The binder covers a patch on a PadR-family transcriptional regulator from Actinomycetes where helices, their adjoining loops and nearby strands come together. The helical part mixes small residues such as glycine and serine with leucine and tyrosine, while the strands present arginines and aromatic rings.

Target sequence: MSGRKDIVVAENAGGMLTQLRKGVLEYCVLRHLDDKPAYGLELANLLSDQGLIAHGGSLYPLLTRLRTQGLVETFWEESESGPPRRYYRQTAEGHTALRKFCTEWRDFTSKVDKLMEGIAS

Starting nanobody (VHH): EVQLQASGGGLVQAGGSLRLSCAASGSDFLINSMAWYRQSPGKERELVAKSSDELIAYADSVKGRFTISNDAAKNTVDLQMNSLKPEDTAVYYCNAVFYLVGAEEEPPYDVWGQGTQVTVSS

The predicted pose of the binder on its target:
């Protein structure tokens, strides 16, 4: 795959995949935080490596929403080679929200998949 | 401090092509979006194309002729301009919206390039 860059798609009203991603990305962040706390740059890299975001700065509005909703909280940790790092961790509410999402997501996708059975491409 | 370096403008005959490029540089920043705007004499600056994770958008007047692409790892955005018309004559400006690492409580910042002239002769 020689020289391929990010694919440019012209969308004026937001695409279907973009809207589906919006509803899911916050829970993908919560999933990563379920294992251990992480700082913003680390989360941006993880989501980018998984193809869930292309621009690292797209994470920051998500983190702000999660904090405002009480699903994550932050703490500061010293860094030897730069400014202190702001780490994010899941709250109890975030832990509960993630589990509820997983249950509802499984149920929703199962119903949609059944409805979509047999559609020819 | 984040700075934008743009290149690729010039003079071209109608029907021709040009490719503009813009690179963001600086320390400890994360790009949210990059865009191209243009301004003709006597007119307001208008969006030409924008690239972000949420959308890629074009002005109606350039759809099908211009293509925006980015390399997020290099913080660059390109604008491929095909089938150029005299009406595309303008100064083209790149714009980037970004966050500073460690300043998550602050709203995002934006920065503009100096502009590059594109002239399409008939």
């Amino acid at each position: 795959m020689s020289g391929r860059k990010d694919i440019v798609v012209a969308e004026n009203a937001g695409g279907m995949l973009t809207q589906l991603r919006k509803g899911v990305l916050e829970y993908c962040v919560l999933r990563h935080l379920d294992d251990k706390p992480a700082y913003g740059l680390e989360l941006a890299n993880l989501l980018s490596d998984q193809g869930l975001i292309a621009h690292g700065g797209s994470l920051y509005p998500l983190l702000t929403r999660l904090r405002t909703q009480g699903l994550v909280e932050t703490f500061w940790e010293e860094s030897e080679s730069g400014p202190p790092r702001r780490y994010y961790r899941q709250t109890a509410e975030g832990h509960t929200a993630l589990r509820k999402f997983c249950t509802e997501w499984r149920d929703f996708t199962s119903k949609v998949d059944k409805l979509m059975e047999g559609i020819a491409s | 401090e984040v700075q934008l370096q743009a290149s690729g403008g010039g003079l071209v005959q109608a029907g021709g092509s040009l490719r503009l490029s813009c690179a963001a540089s600086g320390s400890d920043f994360l790009i949210n979006s990059m865009a191209w705007y243009r301004q003709s004499p006597g007119k307001e600056r208008e969006l030409v194309a924008k690239s972000s994770d949420e959308l890629i958008a074009y002005a109606d007047s350039v759809k099908g002729r211009f293509t925006i692409s980015n390399d997020a790892a290099k913080n660059t955005v390109d604008l491929q301009m095909n089938s150029l018309k005299p009406e595309d004559t303008a100064v083209y400006y790149c714009n980037a919206v970004f966050y500073l690492v460690g300043a998550e409580e602050e709203p995002p910042y934006d920065v503009w390039g100096q502009g590059t002239q594109v002239t399409v002769s008939s």

All structures and binding effects described here are computed, not measured. Numbering is sequential along each chain and follows no antibody scheme. Every substitution is in the binder, and each variant is built on and compared with the working design, the best sequence so far. At first this is the starting nanobody, which has no reliable placement on the target.

## Variant 1: positions 30 and 52

All told, the p.Leu30Ile + p.Ser52Val variant is predicted to bind the target more weakly. Isoleucine moves a branch closer to the CDR1 backbone, and valine replaces a CDR2 hydroxyl with a nonpolar group. Neither sequence docks convincingly, so contacts cannot explain the loss.

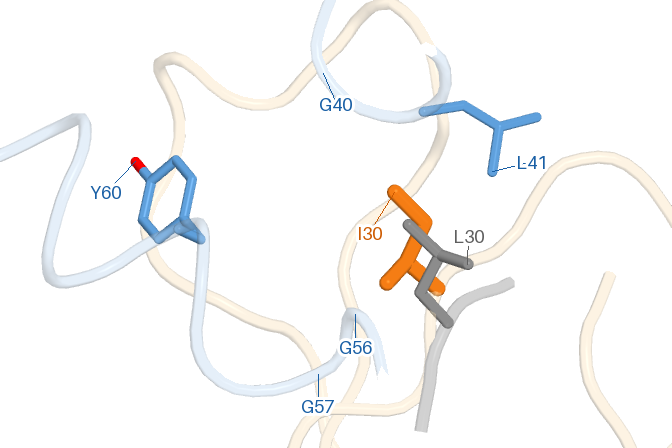
The p.Leu30Ile site, with the old side chain gray, the new one orange, and target residues including Leu41, Gly56 and Tyr60 blue. In every panel, a dashed line is a polar contact in that particular model; the text follows the consensus of the predictions, so the two can differ.

## Variant 2: positions 30 and 104

Predicted affinity for the p.Leu30Trp + p.Glu104Asp variant goes down. CDR1 gains a bulky indole, while an acidic side chain in CDR3 is shortened. The binding mode stays uncertain, and the two effects cannot be separated.

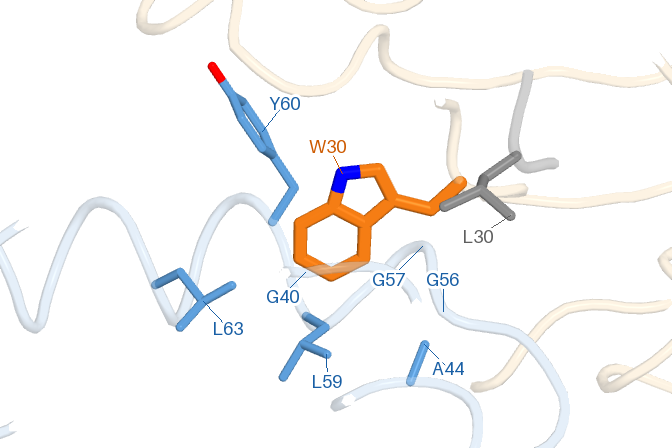
The p.Leu30Trp site with target Ala44, Gly56, Tyr60 and Leu63.

## Variant 3: positions 32 and 57

Following p.Asn32Asp + p.Ala57Ile, modelled affinity decreases relative to the working design. The pair adds negative charge to CDR1 and hydrophobic bulk to CDR2, without producing a dependable interface to interpret.

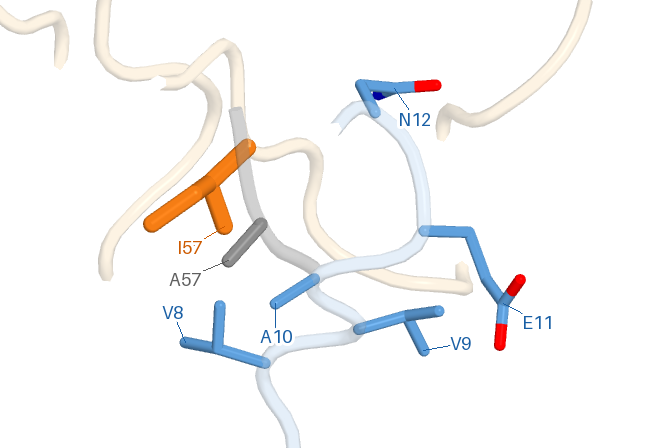
The p.Ala57Ile site beside target residues Val8 to Asn12.

## Variant 4: positions 52 and 56

p.Ser52Thr + p.Ile56Phe: a worse binder in prediction. Both lie in CDR2, where threonine keeps the hydroxyl but adds a methyl, and phenylalanine introduces a ring. With the nanobody's placement still unresolved, the cause is unclear.

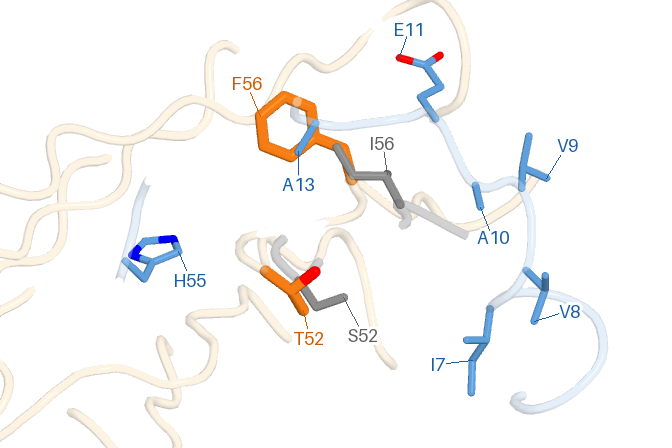
The p.Ser52Thr + p.Ile56Phe sites with target Ile7 to Glu11, Ala13 and His55.

## Variant 5: tyrosine at position 53

Overall, the p.Asp53Tyr variant is expected to bind more weakly. A short CDR2 carboxylate gives way to a large, neutral aromatic side chain. There are no trustworthy contacts to show whether size or charge matters more.

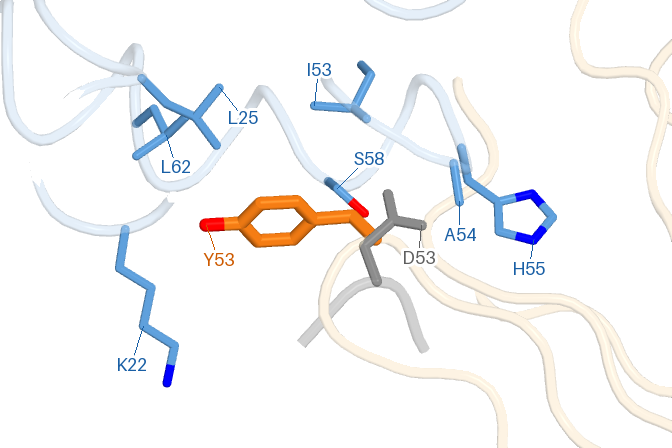
The p.Asp53Tyr site with target Lys22, Ile53, Ala54, His55 and Ser58.

## Variant 6: asparagine at position 53

Predicted affinity for the p.Asp53Asn variant goes down. Asparagine is about the size of aspartate but neutral. Taken with the tyrosine result, this suggests that the carboxylate itself is useful in CDR2, although no settled complex shows how. The starting sequence remains the working design.

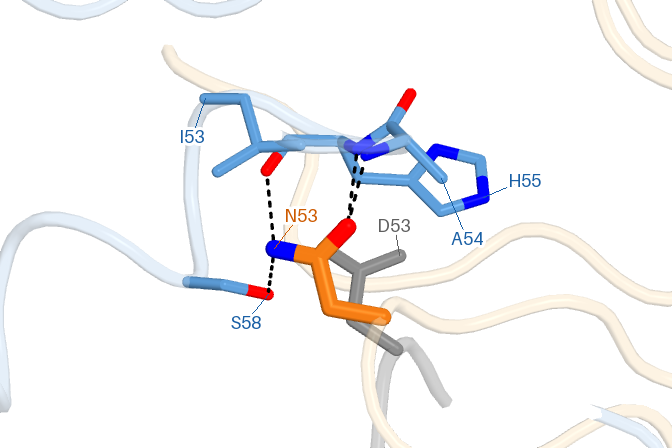
The p.Asp53Asn site with target Ile53, Ala54, His55 and Ser58.

## Variant 7: tyrosine at position 32

Following p.Asn32Tyr, computed affinity for the target increases. The nanobody now takes up a well-defined position, with its CDR1 Tyr32 resting against target Ser58. A broad ring plausibly covers this small helical residue better than asparagine can. The substitution is carried forward.

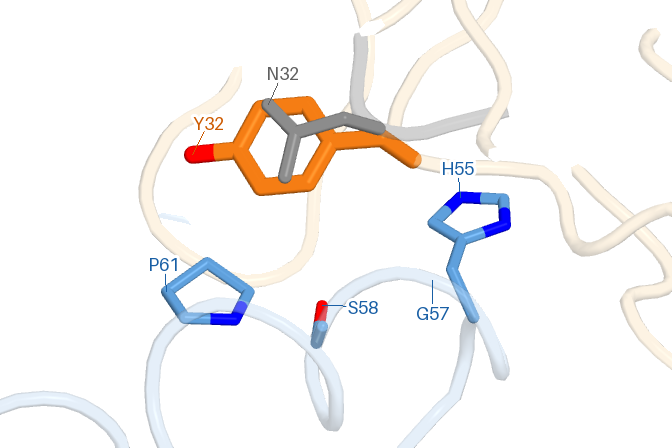
The p.Asn32Tyr site with target His55, Gly57, Ser58 and Pro61.

## Variant 8: positions 32 and 52

p.Tyr32Phe + p.Ser52Lys: a far worse predicted binder. In the working design, Tyr32 lies against target Ser58, and Ser52 in CDR2 just grazes target Ala13 and His55. The variant loses its defined placement. Removing the ring's hydroxyl or putting a long cation in serine's place could each be responsible, and this pair alone cannot say which.

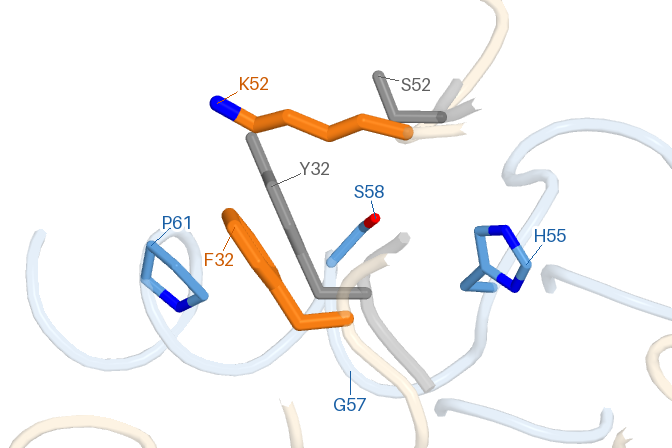
The p.Tyr32Phe + p.Ser52Lys sites with target His55, Gly57, Ser58 and Pro61.

## Variant 9: positions 30 and 31

All told, the p.Leu30Ile + p.Ile31Met variant is modelled as binding much more weakly. Beforehand, CDR1 Leu30 nestles among target Leu41, Ala44, Gly56 and Tyr60. Binder Ile31 leans on target His55 and shares a backbone-to-backbone hydrogen bond with target Gly57. Afterwards, no reliable complex emerges. Both replacements are hydrophobic, which suggests that shape matters in this stretch, though neither can be singled out.

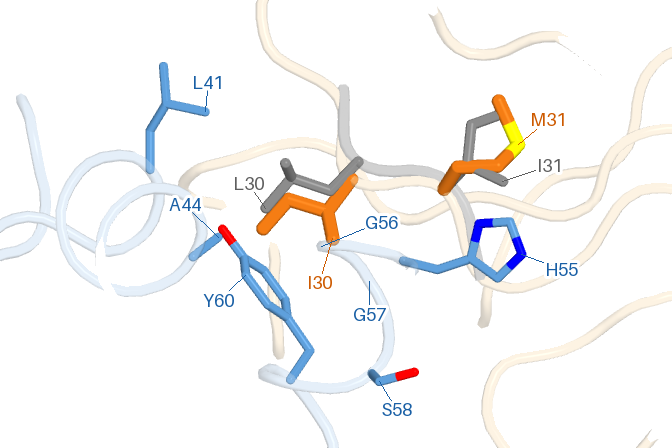
The p.Leu30Ile + p.Ile31Met variant laid onto the earlier design's pose, with target Leu41, Ala44, His55, Gly57 and Tyr60.

## Variant 10: positions 28 and 102

Predicted affinity for the p.Asp28Gly + p.Gly102Asn variant goes up. In CDR3, Gly102 only brushes target Tyr60, Trp76 and Arg86, whereas Asn102 hydrogen-bonds to the backbone of target Pro84. Binder framework residue Ala72 also comes to rest on target His55.

The new amide is a plausible source of the gain, since it reaches backbone that a glycine has no side chain to engage. CDR1 position 28 has no lasting contact in either form, but glycine could help by changing the loop's conformation. Both substitutions are kept.

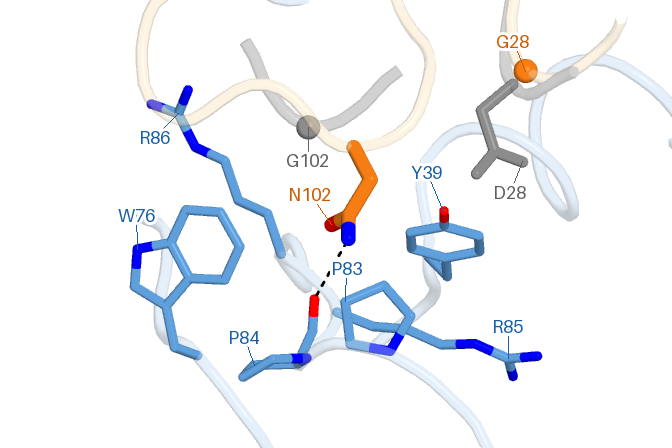
The p.Asp28Gly + p.Gly102Asn sites with target Tyr39, Trp76, Pro84 and Arg86.

## Variant 11: positions 107 and 110

With the working design as reference, expected affinity following p.Pro107Val + p.Asp110Glu increases. Neither CDR3 position holds a consistent target contact before or after. Nearby, however, the backbone of binder Ala103 gains a hydrogen bond to target Arg86, and binder Glu106 settles against target Thr64. The effect appears indirect, perhaps a rearrangement of the loop once proline's constraint is lifted or the acid is lengthened. Both enter the working design.

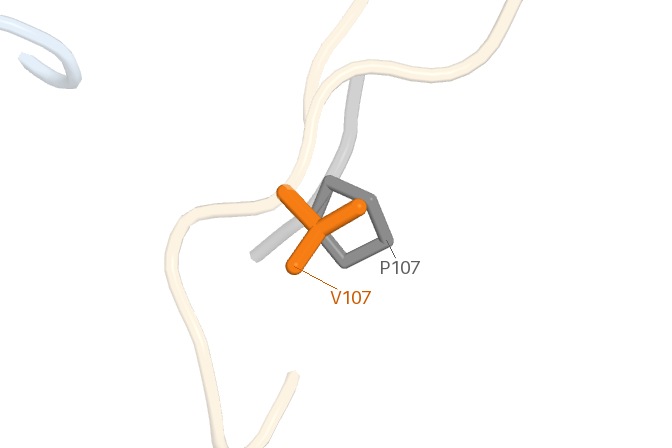
The p.Pro107Val site, with no target residue close enough to be drawn.

## Variant 12: positions 30 and 55

p.Leu30Phe + p.Leu55Gln: a much worse binder, as modelled. Binder Phe30 meets target Leu41, Ala44, Gly56 and Tyr60, just as leucine does. CDR2 position 55 shifts from glancing contact with target Lys5 and Ala13 to equally light contact with target Glu11 and Ala13, and binder Glu104 gains contact with target Trp76. These contacts do not explain so large a drop. The rigid ring may fit less well than leucine, but the glutamine could also contribute.

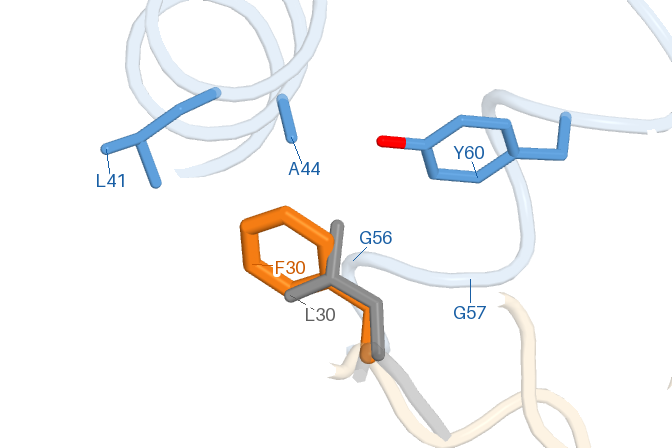
The p.Leu30Phe site with target Leu41, Ala44, Gly56 and Tyr60.

## Variant 13: positions 30 and 54

Taken together, p.Leu30Ser + p.Glu54Arg are predicted to weaken binding greatly. The nanobody no longer docks convincingly. Serine is probably too small and polar to replace leucine against target Leu41 and Tyr60. In CDR2, Glu54 only skims target Ala13 and Thr18, but reversing its charge may carry a separate cost.

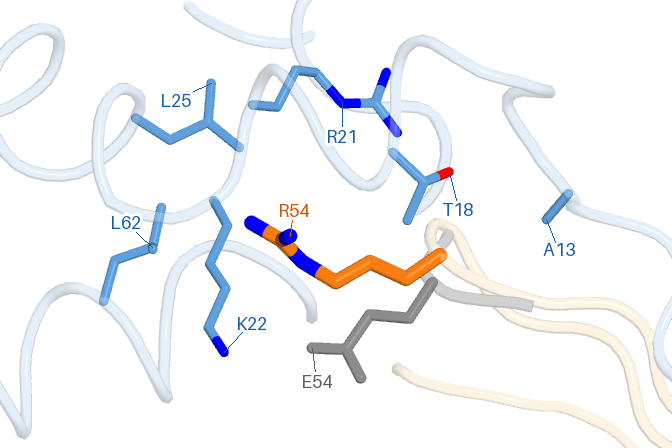
The p.Glu54Arg site, with the variant laid onto the earlier design's pose beside target Ala13, Thr18, Arg21 and Lys22.

## Variant 14: positions 99 and 103

Predicted affinity for the p.Tyr99Val + p.Ala103Phe variant falls sharply. In the working design's CDR3, Tyr99 covers target Gly57, Tyr60 and Pro61, and the Ala103 backbone bonds to target Arg86. The variant has no dependable binding mode. Valine is unlikely to span the same helical surface, and phenylalanine might obstruct the close approach that a backbone hydrogen bond needs.

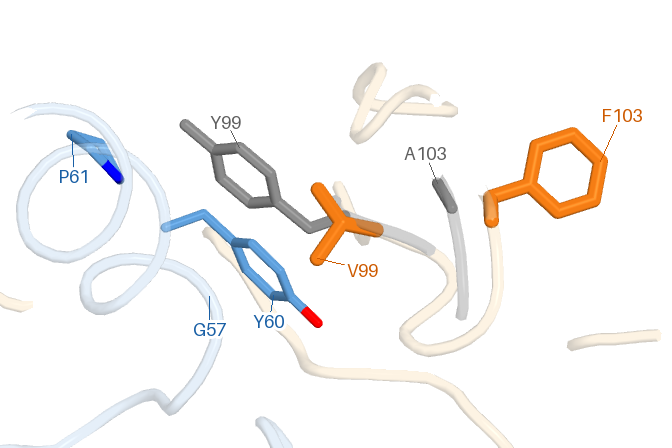
The p.Tyr99Val + p.Ala103Phe sites with target Gly57, Tyr60 and Pro61.

## Variant 15: positions 32 and 59

Following p.Tyr32Thr + p.Ala59Thr, computed affinity decreases steeply. Binder Tyr32 sits firmly against target Gly57 and Ser58, while Thr32 makes only marginal contact with them and with target His55. CDR2 position 59, previously unengaged, now grazes target Asp6 and Ile7, and binder Glu106 loses its contact with target Thr64. Loss of the ring's coverage is a likely contributor, though it is not tested alone here.

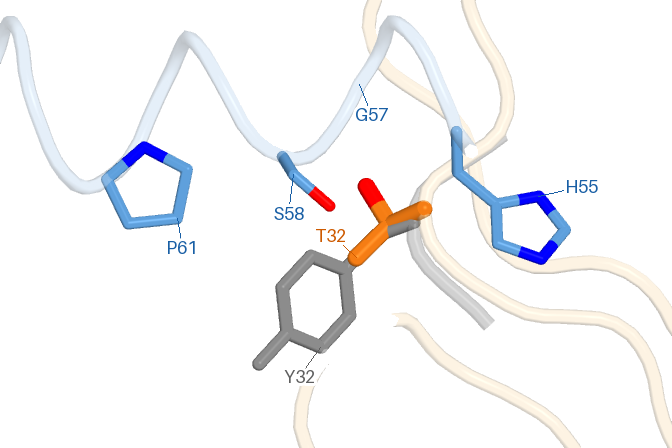
The p.Tyr32Thr site with target His55, Gly57, Ser58 and Pro61.

## Variant 16: positions 32 and 53

p.Tyr32Leu + p.Asp53Tyr: a far worse binder by prediction. Binder Asp53 tucks against target Ile53, Ala54, His55 and Ser58. It hydrogen-bonds to target Ser58 and to the backbone of target Ala54 and His55, while its own backbone bonds to target Arg21. Tyrosine is unlikely to reproduce this compact polar network, and leucine at binder position 32 removes the flat face presented to target Gly57 and Ser58. With both changes, the nanobody's placement becomes uncertain.

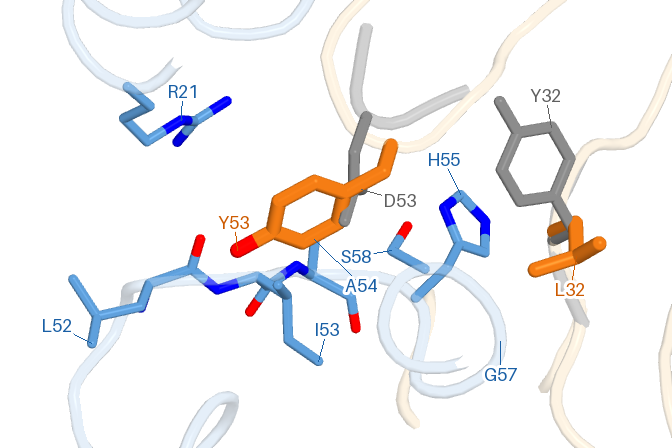
The p.Tyr32Leu + p.Asp53Tyr variant laid onto the earlier design's pose, with target Arg21, Ala54, His55, Gly57 and Ser58.

## Variant 17: positions 55 and 109

All told, the p.Leu55Glu + p.Tyr109Arg variant is expected to bind the target more strongly. CDR2 Leu55 lightly touches target Lys5 and Ala13, whereas Glu55 has no persistent partner. CDR3 position 109 has none as either residue. Direct contacts therefore leave the gain unexplained, although longer-range electrostatics or loop conformation may play a part. Both substitutions are carried forward.

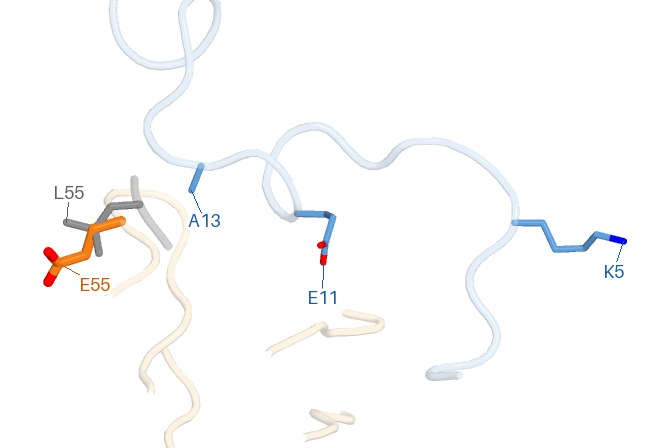
The p.Leu55Glu site with target Lys5, Glu11 and Ala13.

## Variant 18: phenylalanine at position 32

Predicted affinity for the p.Tyr32Phe variant stays about the same. Either ring lies across target Gly57, Ser58 and Pro61, so the hydroxyl appears dispensable. This points to p.Ser52Lys as the likelier cause of the loss in variant 8, although the surrounding sequence has since changed. The working design keeps Tyr32.

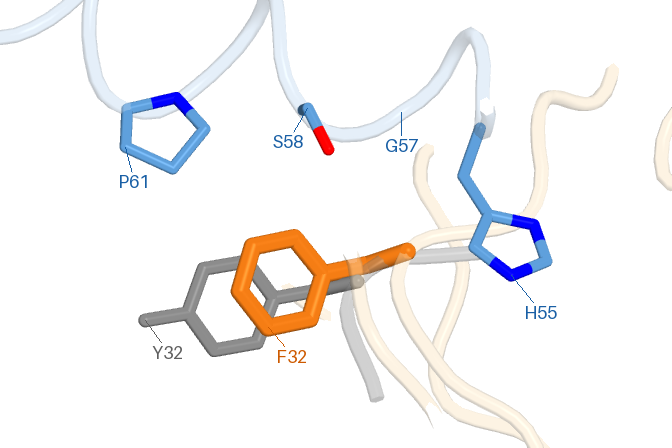
The p.Tyr32Phe site with target His55, Gly57, Ser58 and Pro61.

## The resulting design

The best design is variant 17, which differs from the start by p.Asp28Gly + p.Asn32Tyr + p.Leu55Glu + p.Gly102Asn + p.Pro107Val + p.Tyr109Arg + p.Asp110Glu. It is predicted to bind far better than the starting nanobody, through a confidently modelled interface.

Final sequence: EVQLQASGGGLVQAGGSLRLSCAASGSGFLIYSMAWYRQSPGKERELVAKSSDEEIAYADSVKGRFTISNDAAKNTVDLQMNSLKPEDTAVYYCNAVFYLVNAEEEVPREVWGQGTQVTVSS

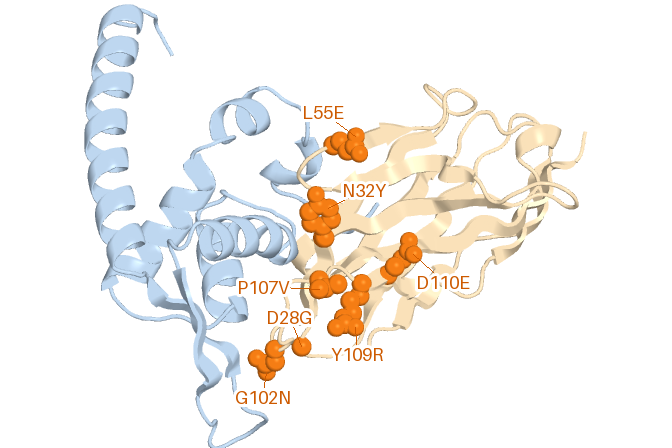
The whole final complex, with the target pale blue, the binder pale orange, and side chains that differ from the start as orange spheres.

## What the predictions favor

The predictions favor close coverage of the target from Ala54 to Pro61. At binder position 32 they prefer an aromatic ring, tyrosine or phenylalanine, over target Gly57, Ser58 and Pro61. At binder position 53 they prefer aspartate, which hydrogen-bonds to target Ala54, His55 and Ser58. Single substitutions support both preferences.

Around these, the favored arrangement has binder Leu30 against target Leu41, Ala44, Gly56 and Tyr60, binder Ile31 on target His55, and the ring of binder Tyr99 over target Tyr60 and Pro61. Every variant altering these residues is predicted to bind worse, although each carries two substitutions.

Toward the target's strands, the modelled interface is largely polar. Binder Asn102 hydrogen-bonds to target Tyr39 and to the backbone of target Pro84 and Arg86, and the backbones of binder Ala103 and Glu104 also engage that arginine. Binder Glu106 forms salt bridges with target Arg67 and Arg86 and a hydrogen bond with target Tyr88, which argues for an acid there, though no variant tests it.

The predictions weigh against reshaping binder Leu30, removing the rings at positions 32 and 99, or replacing Asp53, and more tentatively against lysine at 52 or bulk at 103. They leave the most room for change at binder positions 28, 55, 107, 109 and 110, where substitutions accompany predicted gains without making steady contact with the target.